Student: How does a binder grip a site where charges, nonpolar side chains and the exposed backbone of a strand all lie close together? The target is 8-oxo-dGTP diphosphatase from Bifidobacterium, and the binder is a 74-residue minibinder.

Target sequence: MDSHAKIINVVGAAIVRDGAVLCAQRGPGKSLAGYWEFPGGKIEPYETARQALHREIEEELLCEIEVADEVCTSEYAYDFGTVRLITFICHLINGMPRLTEHTDIRWLDPSAMPQLNWAPVDRTAVGIIAGMRFLTQTTSDTSGEPSRS

Starting binder: NEEKRKKIRSILKRIEALMEFAEKVMKEMAEAAASSEKSPEEKAKARREHLQDLRNIVGALQTFLNRLELVLSQ

In silico complex, binder last:
């Protein structure tokens, strides 16, 4: 009954490059400013989750990604509504991420990611990624992009 | 076929990671409950957040199990 109100469907990209994962710090003037997140945004009408992620990353980081496997879907009830986040492993294809809206970005080894102050809804994906040594299998399936630390 | 086997293996790896993360969350929850430094209010807040993490993990496990069933039925 409560599922019809205040559910915000969002996508996030865990962008992998050379065995490290891109972590982004939310900018000022937004809810949860200063918390870390996987970059992404709301799924708009008429687009799939994967299409939304391609669009958001191009807008926010000015780069091109390949969207790979889903990590998880997680929810968290914030004061402004319940966020339902779908997190995907992504690979950097073109360009390098540039700051436009985020305060900072960092490339971290998965095991170091939990040290950041993550937005609550992102914690599940962080926990999964931090607990796996799967970078070679994930990135090696796209040939030509080594995943070594 | 090989594509099907890759999908199954990927799903199983996600399930394994979720179970490992759940164990970590349960350990953190026990440590917070036993803390001599946290106030009762801080303990209650930590408990609520850890339970939400576990709820998210359970939901993700359900999703991957449903996806696994679909792949196996193909």
């Amino acid at each position: 009954m409560d599922s019809h109100a205040k559910i915000i469907n969002v996508v996030g990209a865990a962008i992998v490059r050379d065995g490290a994962v891109l972590c982004a710090q939310r900018g000022p003037g937004k809810s949860l400013a200063g918390y870390w997140e996987f970059p992404g945004g709301k799924i708009e009408p008429y687009e799939t989750a994967r299409q939304a992620l391609h669009r958001e990353i191009e807008e926010e980081l000015l780069c091109e990604i390949e969207v790979a496997d889903e990590v998880c879907t997680s929810e968290y009830a914030y004061d402004f509504g319940t966020v339902r986040l779908i997190t995907f492993i992504c690979h950097l294809i073109n360009g390098m991420p540039r700051l436009t809206e985020h305060t900072d970005i960092r490339w971290l080894d998965p095991s170091a990611m939990p040290q950041l102050n993550w937005a609550p809804v992102d914690r599940t994906a962080v926990g999964i990624i931090a607990g796996m040594r799967f970078l070679t299998q994930t990135t090696s399936d796209t040939s030509g992009e080594p995943s070594r630390s | 076929n090989e594509e099907k086997r890759k999908k199954i293996r990927s799903i199983l790896k996600r399930i394994e990671a979720l179970m490992e993360f759940a164990e970590k969350v349960m350990k953190e929850m026990a440590e917070a409950a036993a803390s001599s430094e946290k106030s009762p209010e801080e303990k209650a807040k930590a408990r609520r957040e850890h339970l939400q993490d576990l709820r998210n993990i359970v939901g993700a496990l359900q999703t991957f199990l449903n996806r696994l069933e679909l792949v196996l039925s193909q």

Tutor: It has to cover the nonpolar surface while giving the polar groups suitable partners. All the structures here, and the effect of every sequence change, come from prediction rather than measurement.

Two binder helices meet the site. On the first, Ala17, Leu18 and Phe21 lie against the target helix running from Arg123 to Ile128. On the second, Gln52 and Asn56 hydrogen-bond to the target's strand backbone at Glu75, while Asp53 pairs with its Arg123. Throughout, the residues we name up to 67 are the binder's, and those from 69 upward are the target's.

Student: What does N56M do?

Tutor: It gives a predicted loss, so the parent sequence stays. Asn56 rests against Ser74 and Thr124 and hydrogen-bonds to the Glu75 backbone. Methionine is longer and has no amide, which may suit this polar spot poorly, but the mutant cannot be placed on the target reliably enough to tell.

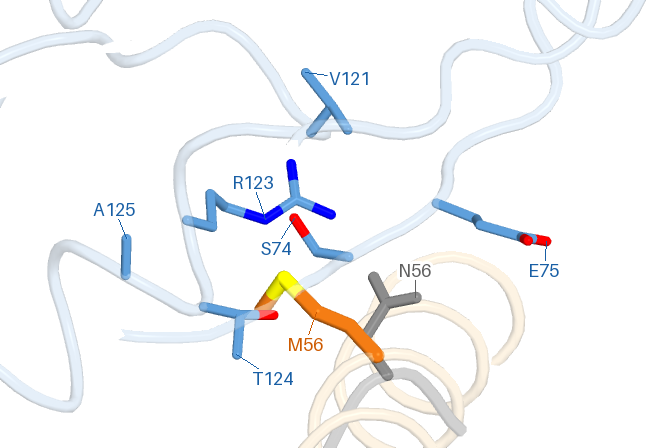
N56M laid onto the parent's pose near Ser74, Glu75 and Thr124, with the old side chain gray, the new one orange and target residues blue. These views use one predicted model apiece and draw its polar contacts as dashes; the text goes by what most predictions agree on, which may be fewer bonds.

Student: And L18M, on the first helix?

Tutor: That brings a large predicted gain and becomes the parent sequence. Both leucine and methionine sit against the target's Ile128, and elsewhere Arg67 gains a salt bridge to Asp69. The unbranched, flexible methionine may let the helices settle more comfortably, though the contacts at position 18 do not explain so large an effect.

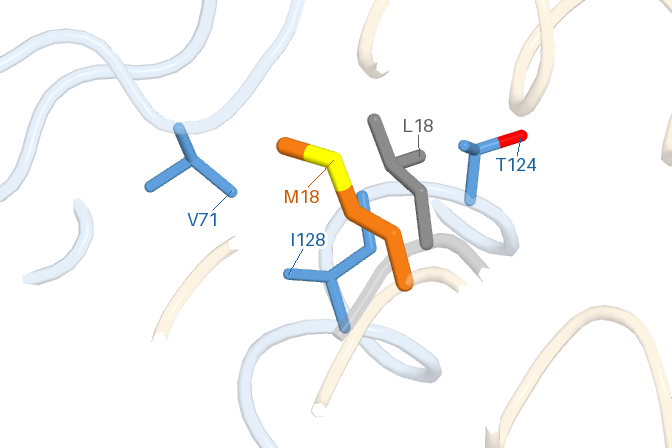
L18M beside the target's Val71, Thr124 and Ile128.

Student: What about M18E at the same position?

Tutor: The result is a large predicted loss, and Met18 stays. No reliable binding pose emerges. Glutamate would put a carboxylate where methionine touches Ile128, and taking a charge out of water to face a hydrocarbon is probably costly.

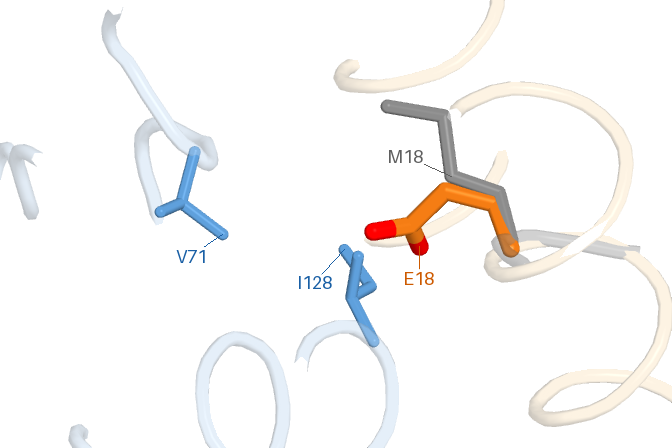
M18E laid onto the parent's pose near the target's Val71 and Ile128.

Student: How does F21M/E49L/R67L fare?

Tutor: This mutant is dropped after a large predicted loss. In the parent, Phe21 covers Arg123, Thr124 and Gly127, Glu49 hydrogen-bonds to Tyr76, and Arg67 pairs with Asp69. The replacements remove an aromatic ring and two polar partners at once. With the mutant's placement uncertain, none can be singled out.

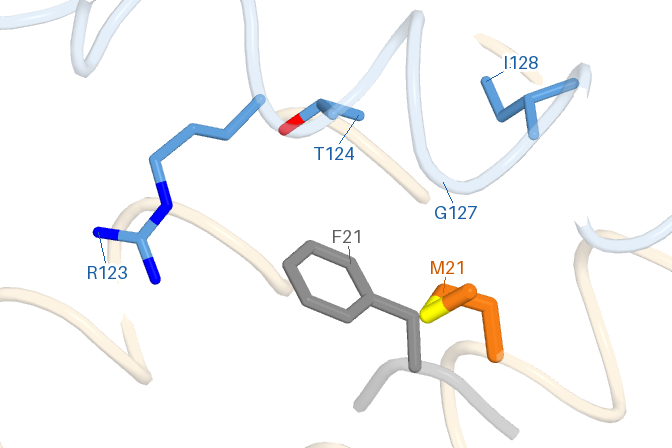
F21M with the target's Arg123, Thr124, Gly127 and Ile128.

Student: What happens with I57V, on the second helix?

Tutor: A predicted gain makes it the new parent sequence. Isoleucine only grazes the target's Thr124, as does valine, which is one carbon smaller. Asn56 even gives up a hydrogen bond to Thr124 in this model. The contacts leave the gain unexplained, though a subtle change in helix packing is possible.

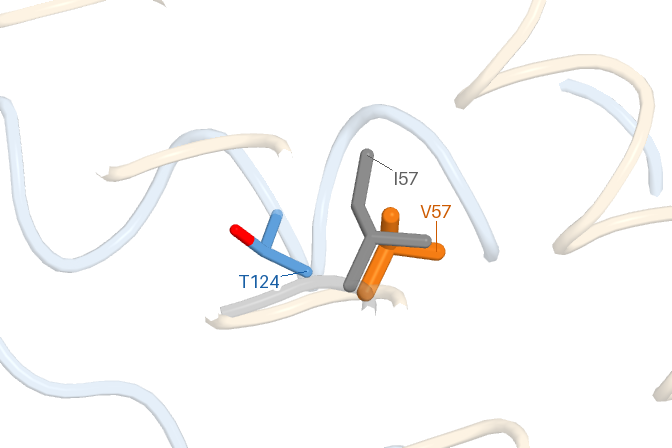
I57V next to the target's Thr124.

Student: And K13A/R48K/E49M?

Tutor: Together they yield a predicted gain, and all three are carried forward. Position 13 has no lasting target contact before or after. Arg48 has none either, but Lys48 lies against Tyr76 and hydrogen-bonds to the Ala77 backbone. Met49 gives up glutamate's hydrogen bond to Tyr76 and salt bridge to Arg123, and packs against both residues instead.

Student: Does the target's Arg123 then lack a partner?

Tutor: No, Asp53 still pairs with it, and Glu28 now does too. Gln52 also settles against Tyr76. The tyrosine ring may welcome this extra cover, but the credit belongs to the three replacements as a group.

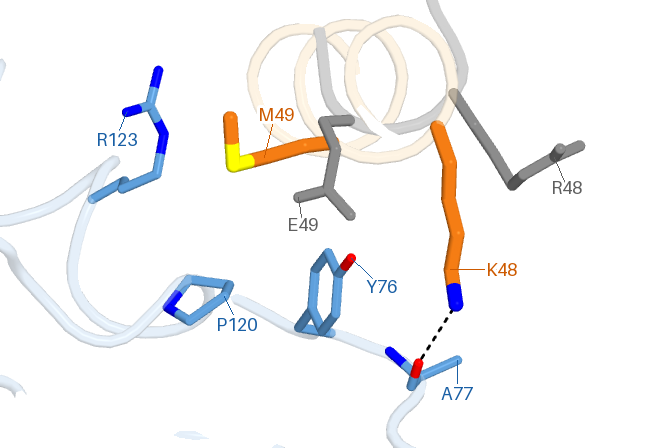
E49M and R48K with the target's Tyr76, Ala77, Pro120 and Arg123.

Student: What comes of F21L?

Tutor: There is a large predicted loss, so Phe21 stays. Leucine still touches Thr124 and Gly127 and even reaches Ile128, but Ala17 loses Ile128, and Lys48 loses both Tyr76 and Ala77. Glycine has no side chain, so Gly127 leaves a flat patch on the target helix. A ring plausibly lies on it better than a branched chain does, keeping the rest of the binder in position.

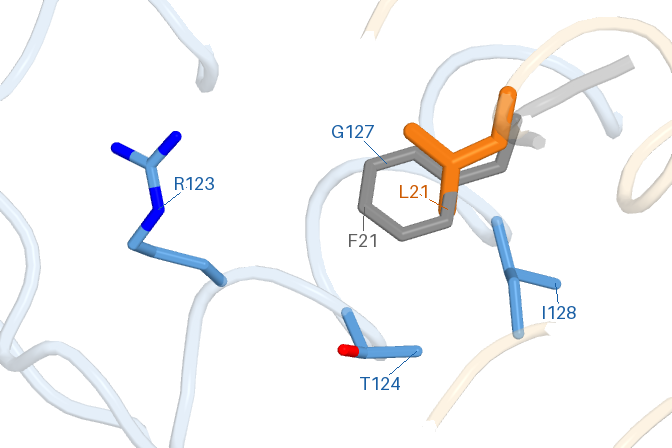
F21L against the target's Arg123, Thr124, Gly127 and Ile128.

Student: How about S10T/R14M/M18G?

Tutor: The prediction is essentially unchanged, and the parent sequence is kept. Thr10 brushes Met132, where serine has no steady contact. Met14 keeps arginine's packing on Met132 but loses its salt bridge to Asp69 and its hydrogen bond to the Glu70 backbone. Gly18 hardly reaches Ile128. Meanwhile, Phe64 comes to rest on Val71 and Ile128, and Val57 on Thr124, although Asn56 and Arg67 each lose a polar link.

The new packing may make up for what is removed. In this combination, at least, position 18 can do without a large side chain, so the trouble with glutamate is more likely its charge.

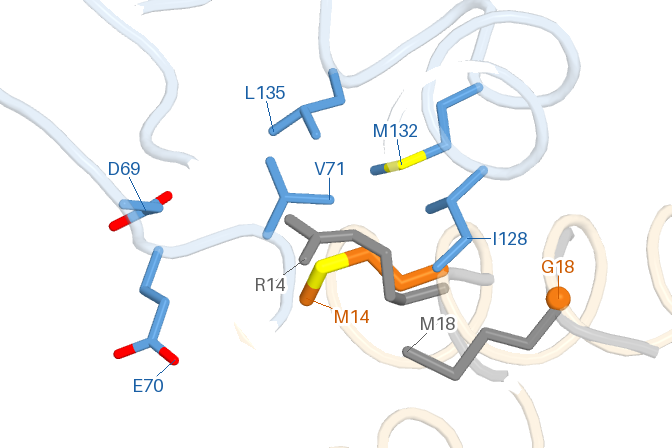
R14M and M18G near the target's Asp69, Glu70, Val71, Ile128 and Met132.

Student: What is the outcome for A17W/M49Y/Q52Y?

Tutor: These aromatic replacements produce a large predicted loss and are set aside. Ala17 fits against Ile128 and Gly131, whereas tryptophan leaves Ile128, packs on Gly131 and Met132, and hydrogen-bonds to the Gly131 backbone. Tyr49 adds Pro120 to methionine's contacts. Tyr52 stays against Glu75 and Tyr76 but lacks glutamine's backbone hydrogen bond, and Arg67 parts from Asp69. Crowding or the missing polar links could be responsible, and their shares cannot be separated.

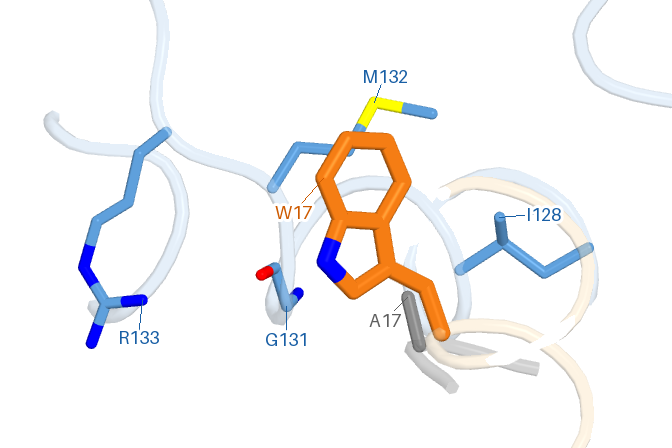
A17W beside the target's Ile128, Gly131 and Met132.

Student: And A17Q/E28M/A60V?

Tutor: The parent sequence stays, as this mutant shows a large predicted loss. Gln17 only skims Ile128, Gly131 and Met132, in place of alanine's close fit. Met28 cannot form glutamate's salt bridge to Arg123. Val60 lightly touches Thr73 and Thr124 as well as alanine's neighbours, Cys72 and Ile128. Met18 gains Thr124, but both Arg14 and Arg67 lose Asp69. Larger side chains at two alanine positions may shift the helices, although the change in charge could matter as much.

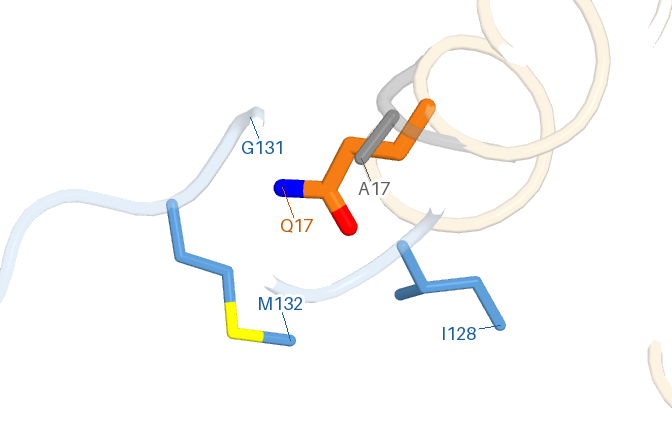
A17Q near the target's Ile128, Gly131 and Met132.

Student: What does N56D do?

Tutor: It causes a large predicted loss, and Asn56 is retained. Aspartate has nearly the same shape and is modelled with the same contacts: packing on Ser74 and Thr124, and hydrogen bonds to Thr124 and the Glu75 backbone. Farther off, Ala17 loses Ile128 and Lys48 no longer rests on Tyr76. The likely difficulty is chemical. A neutral amide that both donates and accepts hydrogen bonds becomes a charged acceptor, partly enclosed and close to an acidic residue.

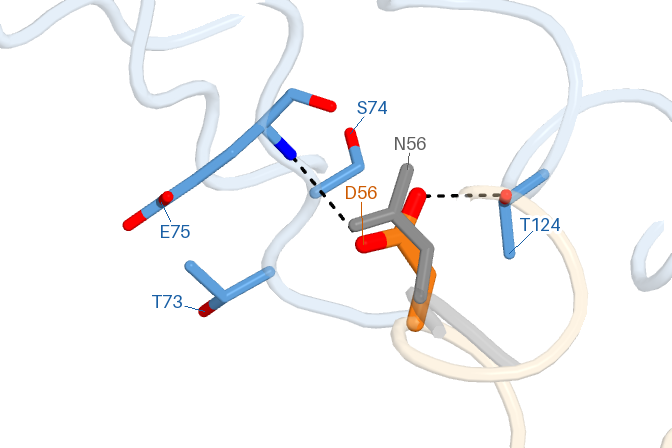
N56D with the target's Thr73, Ser74, Glu75 and Thr124.

Student: What about S10T by itself?

Tutor: It makes no appreciable predicted difference and is not adopted. Neither serine nor threonine holds a steady contact with the target here, so the extra methyl group seems to have little to act on.

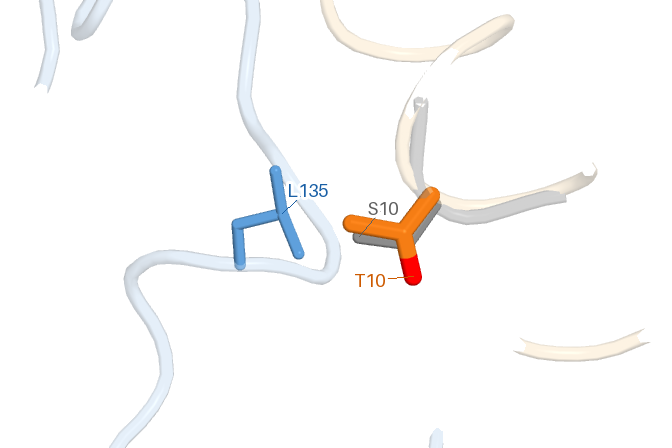
S10T near the target's Leu135.

Student: And D53P?

Tutor: A large predicted loss rules it out. Asp53 both leans on Arg123 and forms a salt bridge with it. Proline removes the charge and also the backbone NH that normally helps hold a helix together. Either could matter, and the mutant has no dependable pose to distinguish them.

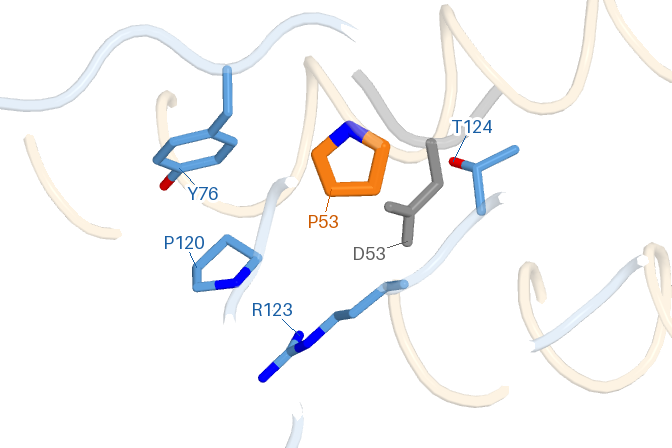
D53P near the target's Tyr76, Pro120, Arg123 and Thr124.

Student: How does E20R turn out?

Tutor: The prediction stays about level, so Glu20 remains. Glutamate and arginine each just brush Gly131. This first-helix position probably faces mostly water, which would explain why it tolerates a charge reversal.

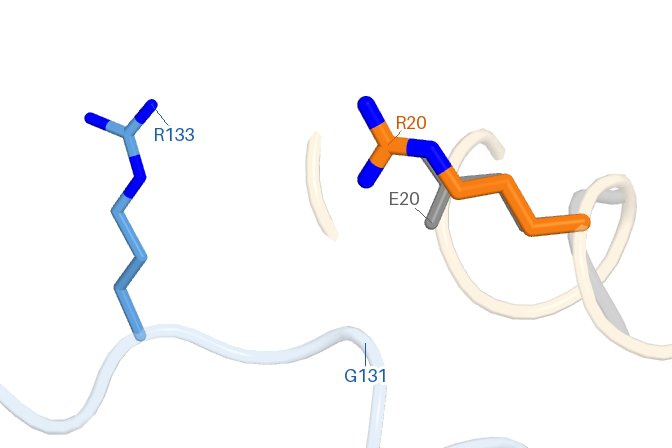
E20R beside the target's Gly131 and Arg133.

Student: What happens with A17I/M49Q/N56E?

Tutor: That combination suffers a large predicted loss and is not kept. Ile17 preserves alanine's contacts and adds Met132. Gln49 holds on to Arg123 but leaves Tyr76. Glu56 still hydrogen-bonds to Thr124, yet loses asparagine's packing and its link to the Glu75 backbone. Lys48 also comes off Tyr76 and Ala77, and Glu28 off Arg123, while Arg67 gains Glu70. The hold on the strand appears to loosen. This fits the other results at position 56, without isolating Glu56 as the cause.

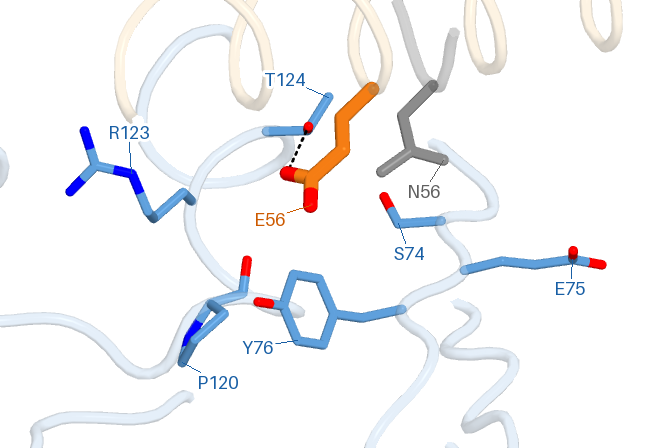
N56E with the target's Ser74, Glu75, Tyr76, Arg123 and Thr124.

Student: And A60S?

Tutor: Here we see a predicted loss, so Ala60 stays. Alanine lightly touches Cys72 and Ile128, while serine trades Ile128 for Thr73. Arg14 and Arg67 both leave Asp69, picking up the Val71 backbone and Glu70 respectively, and Phe21 gains Arg123. The hydroxyl may be awkward in this tight, rather nonpolar space, and serine also favors a helix less than alanine does.

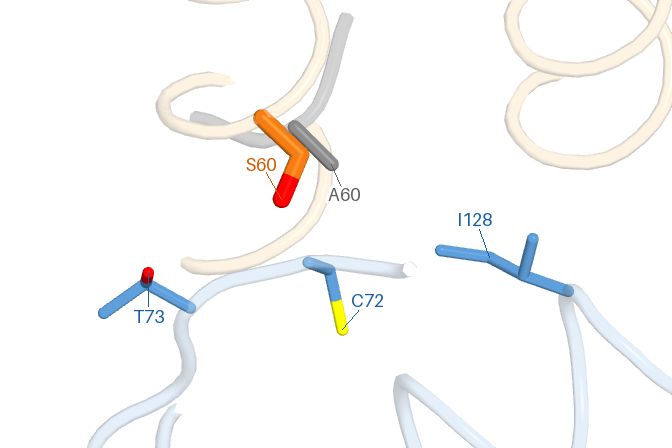
A60S near the target's Cys72, Thr73 and Ile128.

Student: Which design comes out best overall?

Tutor: The one carrying K13A/L18M/R48K/E49M/I57V, which has a confidently modelled interface and a large predicted gain over the start.

Final binder: NEEKRKKIRSILARIEAMMEFAEKVMKEMAEAAASSEKSPEEKAKARKMHLQDLRNVVGALQTFLNRLELVLSQ

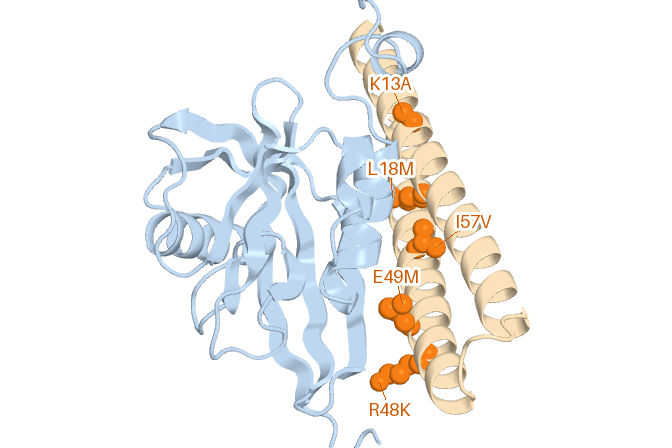
The whole final complex, with the target pale blue, the binder pale orange and side chains that differ from the start as orange spheres.

Student: So what does this target want from a binder?

Tutor: Against the target helix, the predictions favor the flat ring of Phe21 over Thr124 and Gly127, and methionine at 18 beside Ile128. Alanine is the best-supported choice at 17 and 60, though larger residues there appear only in combined mutants. Along the strand, they favor the neutral amide of Asn56, with Gln52 also reaching the Glu75 backbone and Lys48 and Met49 covering Tyr76. Valine is preferred to isoleucine at 57.

The favored design pairs Glu28 and Asp53 with the target's Arg123, and Arg14 and Arg67 with its Asp69, although the Asp69 pairs look dispensable in one combination. Positions 10 and 20 tolerate the replacements tried. The predictions argue against a negative charge at 18 or 56, methionine at 56, leucine at 21, proline at 53 and serine at 60.